# Shaping a minibinder for a Ceetrepovirus tail assembly chaperone

Our target is the tail assembly chaperone from Ceetrepovirus: MAKFEDMLTKAQARAKASKKNKEPFVIEIEGETYSIDYPDAQAYLEMSTLDESEILQQMKVVFRNNPRAFNALMRSLAGQPAEVIEVVLDEMFAFWNDDSLAQPGKSKA

We start from this minibinder: SREEEAERLVRRIREALRRLRRATTKEEFERAEREIEDLIRRVRELGVVSAAYLAAYFQFRFGVLPLGPLFQ

Here is the predicted structure of the unmutated complex.
């Protein structure tokens, strides 16, 4: 008999070994601080249903538990070049795929 | 044009993303991953940021790469 709890234990061990930073991404927008949770398993499943041309919907999945951060970001994009979106995504990716928080000074995407 | 070339590169990213998702070995995964990173670099060199590019980039970094630990 397969027990889900045992599967969770194995998954958590693999996640810890991955050396990915899974802390919330913290961003300051217009003087206010927001955090965005690391994507969980549900976010991955929802992302798998989205067309790769659906950037807005993909962003909604990543921000789904942080609607205040999403709304603040969307407001801040008004009048800004599209490159801002790429930079924001780069920063989030680098933060979550960088184990330098345990060893400061290492951050590359 | 730069826009037309970027569109061709983005289509190649999307094809490589499908291979990345279908990868059954670490070698296949890493080969597709390297190809996508090269294609992204080439789009950036053109300086064209489109909705299609951003969506493909997003899918790569946030949709697919987290699965990579399954092969490590």
């Amino acid at each position: 008999m397969a027990k889900f709890e045992d599967m969770l234990t194995k998954a958590q061990a693999r996640a810890k070994a991955s050396k990915k930073n899974k802390e919330p991404f913290v961003i300051e927008i217009e003087g206010e601080t927001y955090s965005i949770d690391y994507p969980d398993a549900q976010a991955y499943l929802e992302m798998s249903t989205l067309d790769e041309s659906e950037i807005l919907q993909q962003m909604k999945v990543v921000f789904r538990n942080n609607p205040r951060a999403f709304n603040a970001l969307m407001r801040s994009l008004a009048g800004q070049p599209a490159e801002v979106i790429e930079v924001v995504l780069d920063e989030m990716f680098a933060f979550w795929n960088d184990d330098s928080l345990a060893q400061p000074g290492k951050s590359k995407a | 044009s730069r826009e037309e070339e970027a569109e061709r590169l983005v289509r190649r990213i999307r094809e490589a993303l499908r291979r990345l998702r279908r990868a059954t070995t670490k070698e296949e995964f890493e080969r597709a991953e390297r190809e996508i990173e090269d294609l992204i670099r080439r789009v950036r060199e053109l300086g064209v940021v489109s909705a299609a590019y951003l969506a493909a980039y997003f899918q790569f970094r946030f949709g697919v790469l987290p699965l990579g630990p399954l092969f490590q």

Every structure and every effect on binding that we discuss is predicted by computer, and none has been measured.

## The binder's third helix and its surroundings

Under the R44K+V49F+L65G+P66D variant, interaction with the target is predicted to be disfavored. Originally, binder Arg44 forms salt bridges with target Glu86 and Asp90, while binder Val49, Leu65 and Pro66 rest against target Ala82, Phe93 and Tyr44, respectively. The candidate cannot be placed reliably, and we cannot blame any one edit.

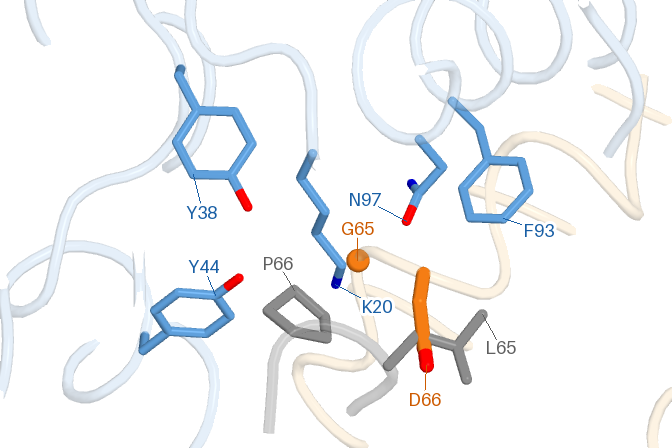
L65G and P66D, overlaid on the earlier pose near target Tyr44 and Phe93, with old side chains gray, new ones orange and target residues blue. Throughout, dashed lines are the polar contacts of just the one model drawn; the text goes by what most predictions agree on, which may be fewer bonds.

If G63F is made, predicted binding is comparable. Glycine only grazes target Tyr44 and Met47, whereas phenylalanine settles against them. But binder Pro66 and Pro69 lose their contacts with target Tyr44 and Lys20, which may cancel the gain. We keep the starting design.

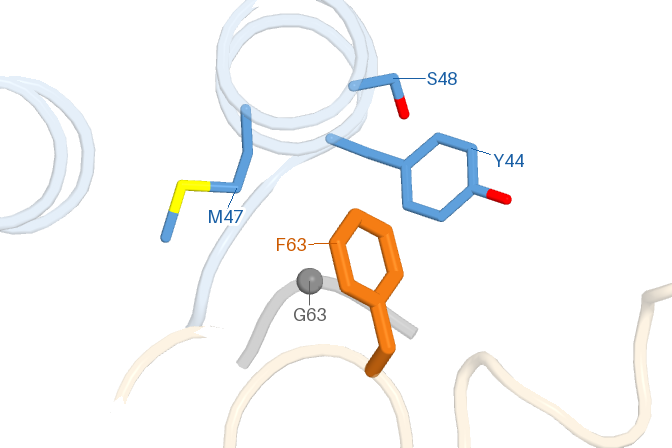
G63F beside target Tyr44, Met47 and Ser48.

For A55V+F58G+R61Y+L65F, the computed call on binding is unfavorable. Binder Phe58 normally sits among target Met47, Ile55, Met59, Val62 and Leu89, and glycine would empty that hydrophobic pocket. That is a plausible cause, but the other edits alter residues facing target Ile55 and Phe93, and no dependable pose emerges.

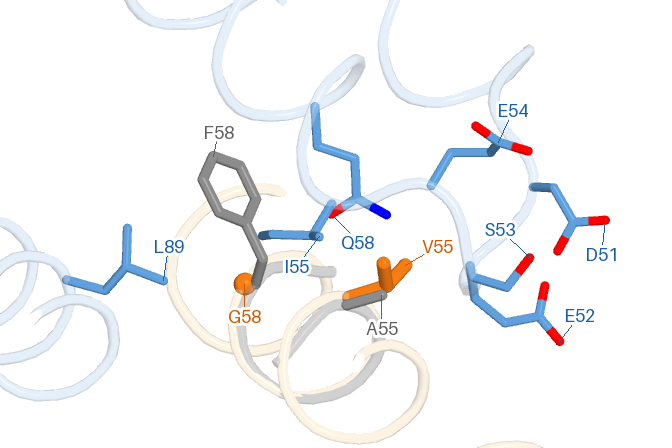
F58G and A55V, overlaid on the earlier pose near target Ile55, Gln58 and Leu89.

Under Y53E+Y57F, we expect the interaction to be disfavored. Binder Tyr53 and Tyr57 hydrogen-bond to target Glu86 and Asp90, respectively. The candidate's placement is uncertain, but it removes both hydroxyls and brings a negative charge to an acidic surface, probably a poor trade.

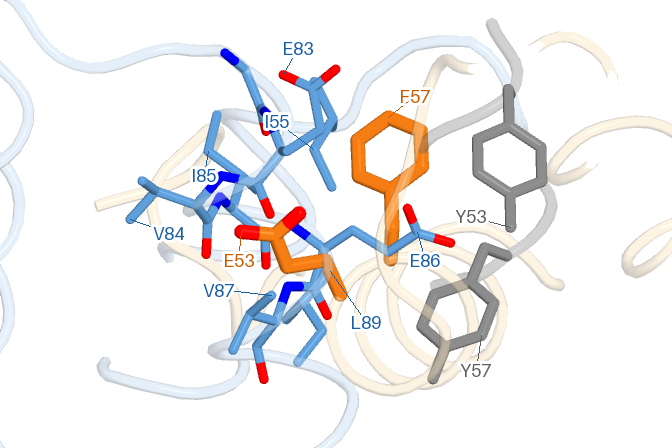
Y53E and Y57F, overlaid on the earlier pose near target Glu86 and Leu89.

## Around target Gln58 and Phe93

If Q59N+R61V is made, binding is predicted to be better, and this becomes the running best. Where binder Gln59 simply leans on target Glu52 and Gln58, the shorter Asn59 hydrogen-bonds to the Glu52 backbone and to Gln58. Binder Val61 keeps arginine's contact with target Phe93, and the backbone of binder Leu65 gains a hydrogen bond to target Tyr38. The new bonds may explain the gain, though we cannot separate the edits.

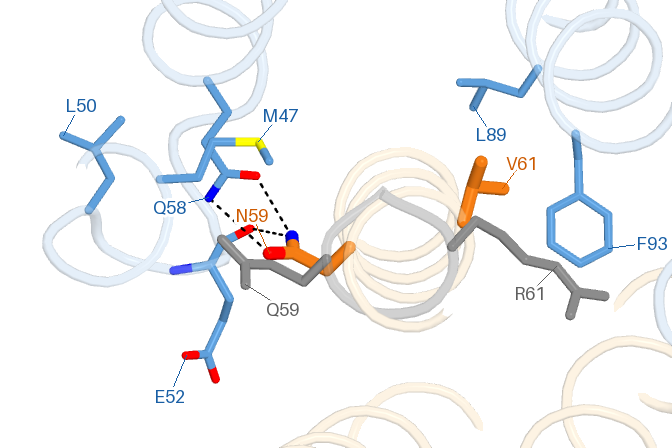
Q59N and R61V with target Glu52, Gln58 and Phe93.

For E37T+V61W, the computed verdict is strongly unfavorable. Binder Glu37 scarcely reaches the target, whereas Val61 lies against target Phe93. We might suspect that tryptophan is too bulky there, but we have no trustworthy pose to check.

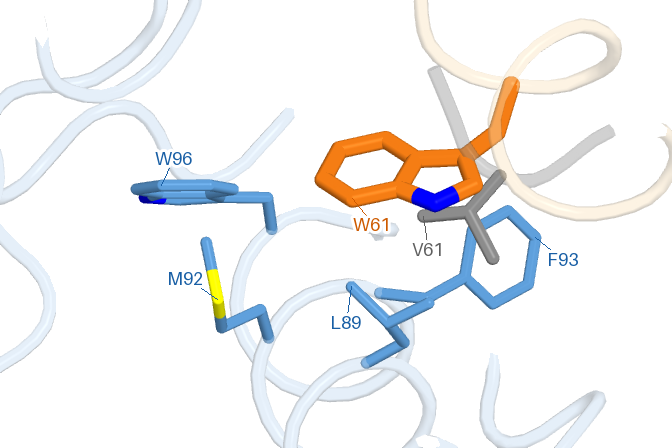
V61W near target Leu89, Phe93 and Trp96.

Under V49K+F58L, the modelled interaction is strongly disfavored. Binder Val49, in a loop, touches target Ala82 and Glu83, and lysine puts a long, charged chain in its place. Meanwhile, leucine shrinks the side chain in the hydrophobic pocket. Without a reliable pose, either edit could be responsible.

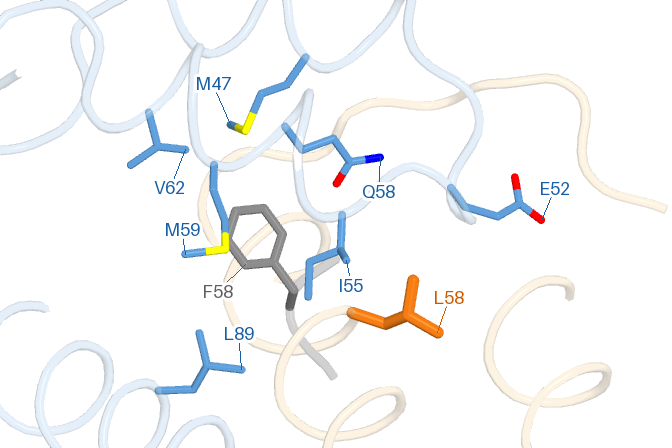
F58L, overlaid on the earlier pose among target Ile55, Met59, Val62 and Leu89.

If we make F62H+L65K, predicted binding is far poorer. Binder Phe62 nestles among target Pro39, Met47, Val62 and Trp96, and binder Leu65 lies against target Tyr38 and Trp96. These largely nonpolar surroundings probably offer little to a polar ring and a charged amine, and the candidate finds no convincing fit.

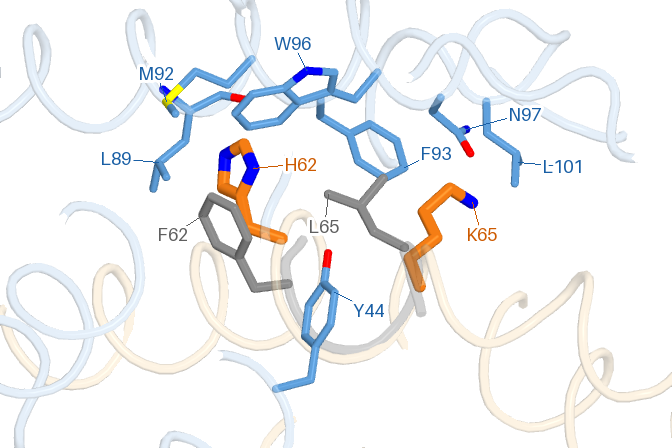
F62H and L65K, overlaid on the earlier pose near target Phe93 and Trp96.

For L54I+V64Q, the prediction is strongly unfavorable. Binder Leu54 meets target Ile85 and Glu86, and binder Val64 meets target Phe93. Isoleucine branches closer to the helix backbone, and glutamine makes a nonpolar contact polar. Either might spoil the packing, but the resulting pose is too uncertain to tell us.

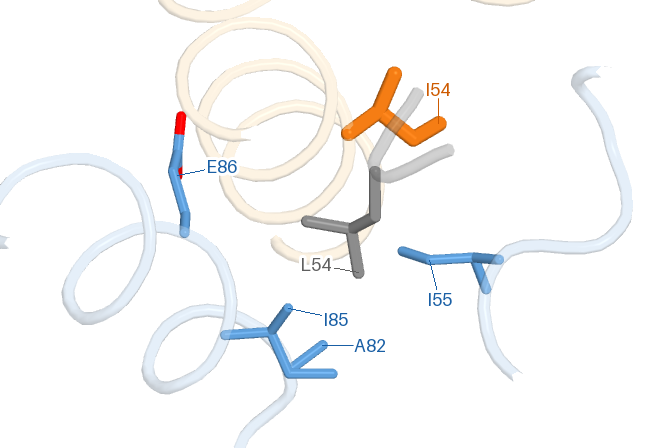
L54I, overlaid on the earlier pose near target Ile55, Ile85 and Glu86.

## The target's Tyr44 patch and its neighbors

Under P66F, interaction is predicted to be favored, and we carry the edit forward. Proline touches only target Tyr44, while phenylalanine also covers target Pro39, Asp40 and Ala43. This single edit earns the credit, probably by burying more surface, although removing a proline from the helix may also help.

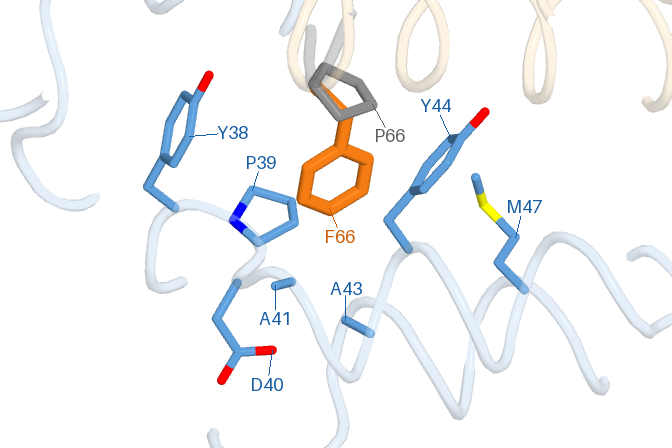
P66F beside target Pro39, Asp40, Ala43 and Tyr44.

If R14K+A55W+L65Y+F66I is made, we expect far poorer binding. It replaces binder Arg14, which forms a salt bridge with target Glu52, and puts a large ring at binder position 55, close to target Ile55. It also reshapes the residues covering target Tyr38, Trp96 and Tyr44. No clear pose results, so the cause stays open.

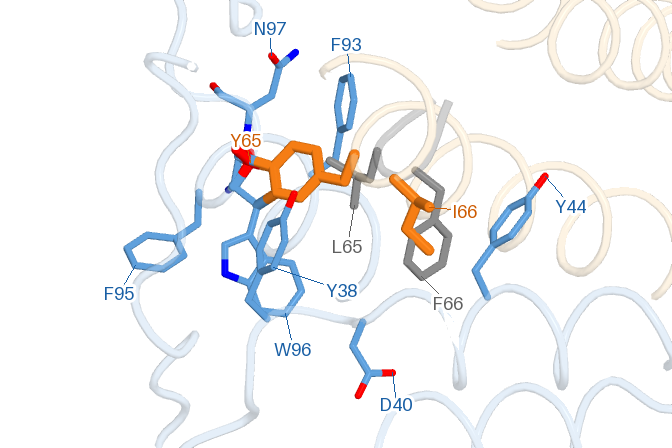
L65Y and F66I near target Tyr38, Tyr44 and Trp96.

For F62Q alone, the computed call is strongly unfavorable. Phenylalanine reaches target Pro39, Met47, Val62, Met92 and Trp96, while glutamine retains only Met47. This hollow appears to need a large hydrophobic group, for which a flexible amide is a poor substitute.

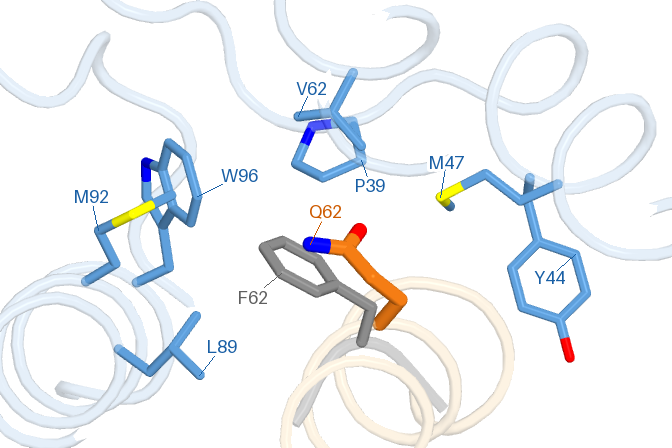
F62Q among target Pro39, Met47, Val62 and Trp96.

Under A52S+V61K, the predicted interaction is disfavored. Binder position 52 has no lasting target contact before or after. Binder Lys61 stays against target Phe93 and adds a salt bridge to target Asp90, but the pose shifts. Binder Arg44 loses its own bridge to that aspartate, and binder Tyr57 stops packing against it, so the new ion pair may come at the expense of established contacts.

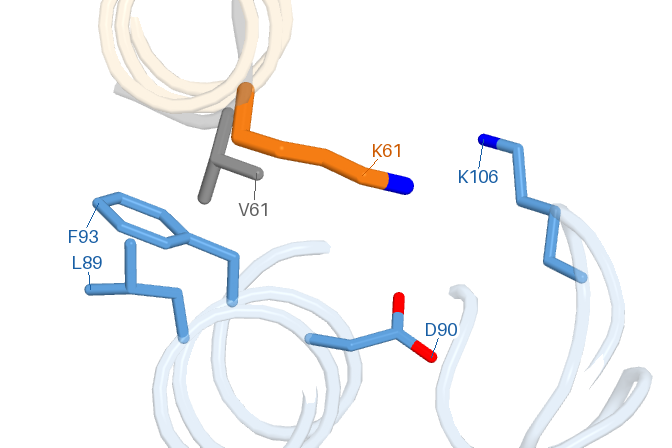
V61K near target Asp90 and Phe93.

If we make R21K+F58L+G63F+F66M, binding is predicted to improve, and all four edits join the running best. Binder Phe63 covers target Tyr44, Met47 and Ser48, where glycine offered almost nothing. Binder Leu58 keeps the pocket contacts except target Met47, and binder Met66 holds on to target Pro39 and Tyr44. Binder position 21 remains peripheral. So leucine can serve in the pocket, which casts suspicion on V49K in the earlier pair, although the background differs.

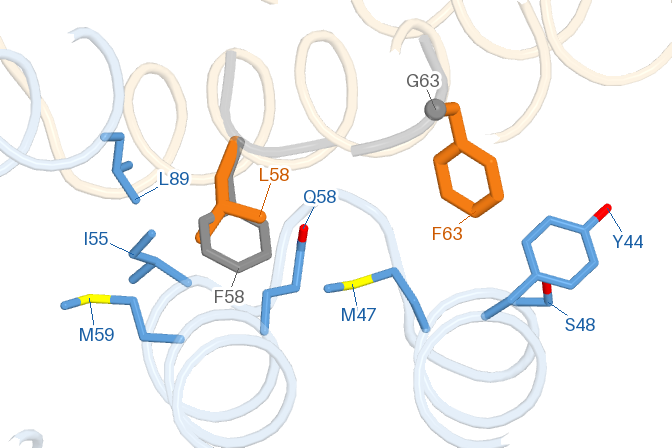
F58L and G63F with target Tyr44, Met47, Ile55 and Leu89.

For F63A, the modelled effect on binding is unfavorable. Alanine merely brushes target Tyr44 and gives up target Met47 and Ser48. Here we isolate the ring's contribution: it helps in this background, even though adding it to the starting design makes little difference.

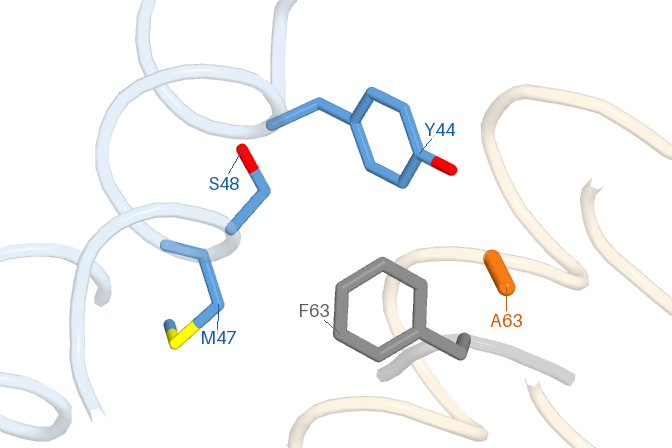
F63A beside target Tyr44, Met47 and Ser48.

Under F63E+L65Y, interaction is expected to be strongly disfavored. Binder Glu63 hydrogen-bonds to target Tyr44, and binder Tyr65 to the backbones of target Asn21 and Trp96. Yet the first position loses target Met47 and Ser48, and the second loses target Pro39 and Phe93. The added hydrogen bonds apparently cannot repay the lost packing.

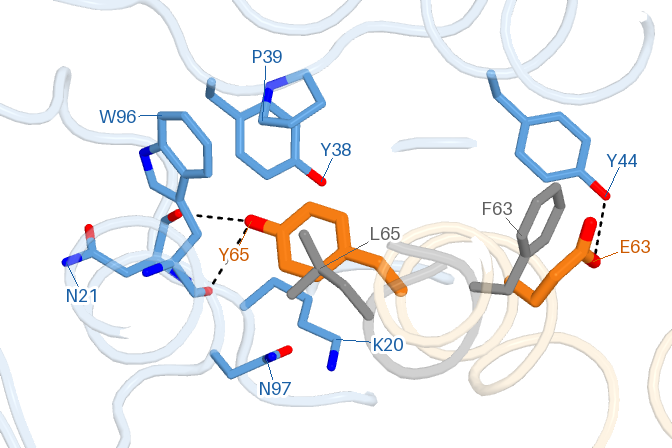
F63E and L65Y near target Asn21, Tyr38, Tyr44 and Trp96.

## The polar edges at target Glu52 and Asp90

If N59M is made, predicted binding is far poorer. Binder Asn59 touches target Glu52 and hydrogen-bonds to target Gln58 through both side chain and backbone. Methionine is longer and lacks the amide, and the binder no longer docks convincingly. Together with the earlier glutamine, this suggests a site suited to a short polar residue.

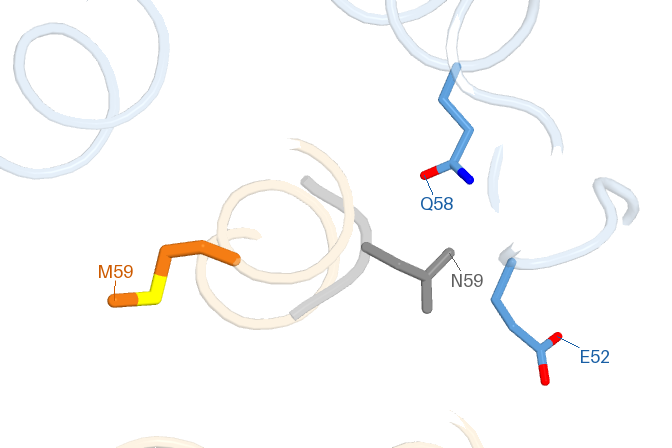
N59M, overlaid on the earlier pose beside target Glu52 and Gln58.

For R18K+V61K, the computed call is favorable, and we keep both edits. Binder Arg18 forms a salt bridge with target Glu52, which lysine hardly reaches. Binder Lys61 rests on target Phe93 as valine does, presumably through its hydrocarbon stem. These contacts do not explain the gain. The contrast with A52S+V61K could reflect either the partner edit or the changed background.

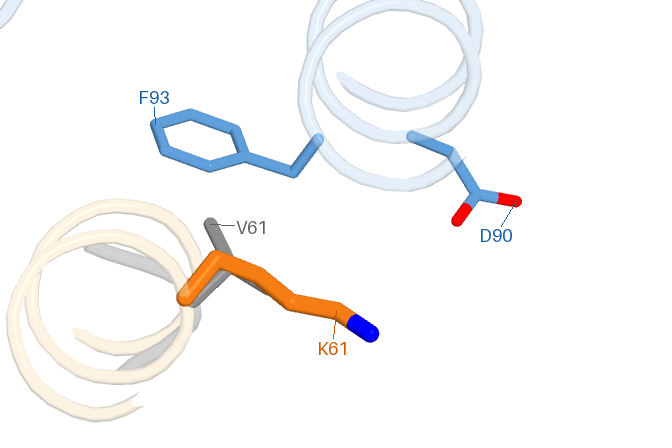
V61K beside target Asp90 and Phe93.

## The interface as a whole

That candidate is our best overall, and its predicted binding is far better than the starting design's. It carries R18K+R21K+F58L+Q59N+R61K+G63F+P66M, and its sequence is: SREEEAERLVRRIREALKRLKRATTKEEFERAEREIEDLIRRVRELGVVSAAYLAAYLNFKFFVLMLGPLFQ

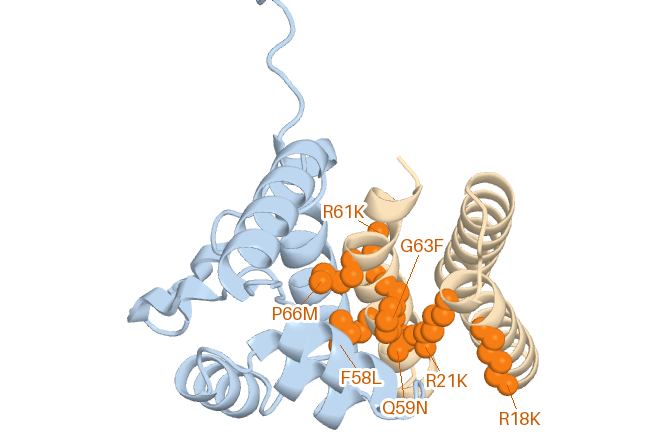
The final complex, with the target pale blue, the binder pale orange and side chains that differ from the start as orange spheres.

So what does this target want? The predictions favor a helix with a continuous hydrophobic face. On the binder, that means leucine or phenylalanine at 58, in the pocket around target Ile55 and Leu89, with binder Leu54 alongside. It means phenylalanines at 62 and 63 against target Tyr44 and Met47, leucine at 65 against target Tyr38 and Trp96, and phenylalanine or methionine at 66 over target Pro39.

Around that face, the predictions favor well-placed polar groups: binder Asn59 for target Gln58, and binder Arg44, Tyr53 and Tyr57 for the acidic patch at target Glu86 and Asp90, although those last three are changed only in combinations. Binder position 61 can cover target Phe93 with valine or, in a suitable background, lysine.

The clearest things to avoid, each isolated by a single edit, are glutamine at binder position 62, methionine at 59 and alanine at 63. Combined edits also caution us against emptying the pocket at 58, placing a bulky ring at 61 or replacing Leu65. And an extra hydrogen bond or salt bridge does not appear to pay when it displaces packing that is already there.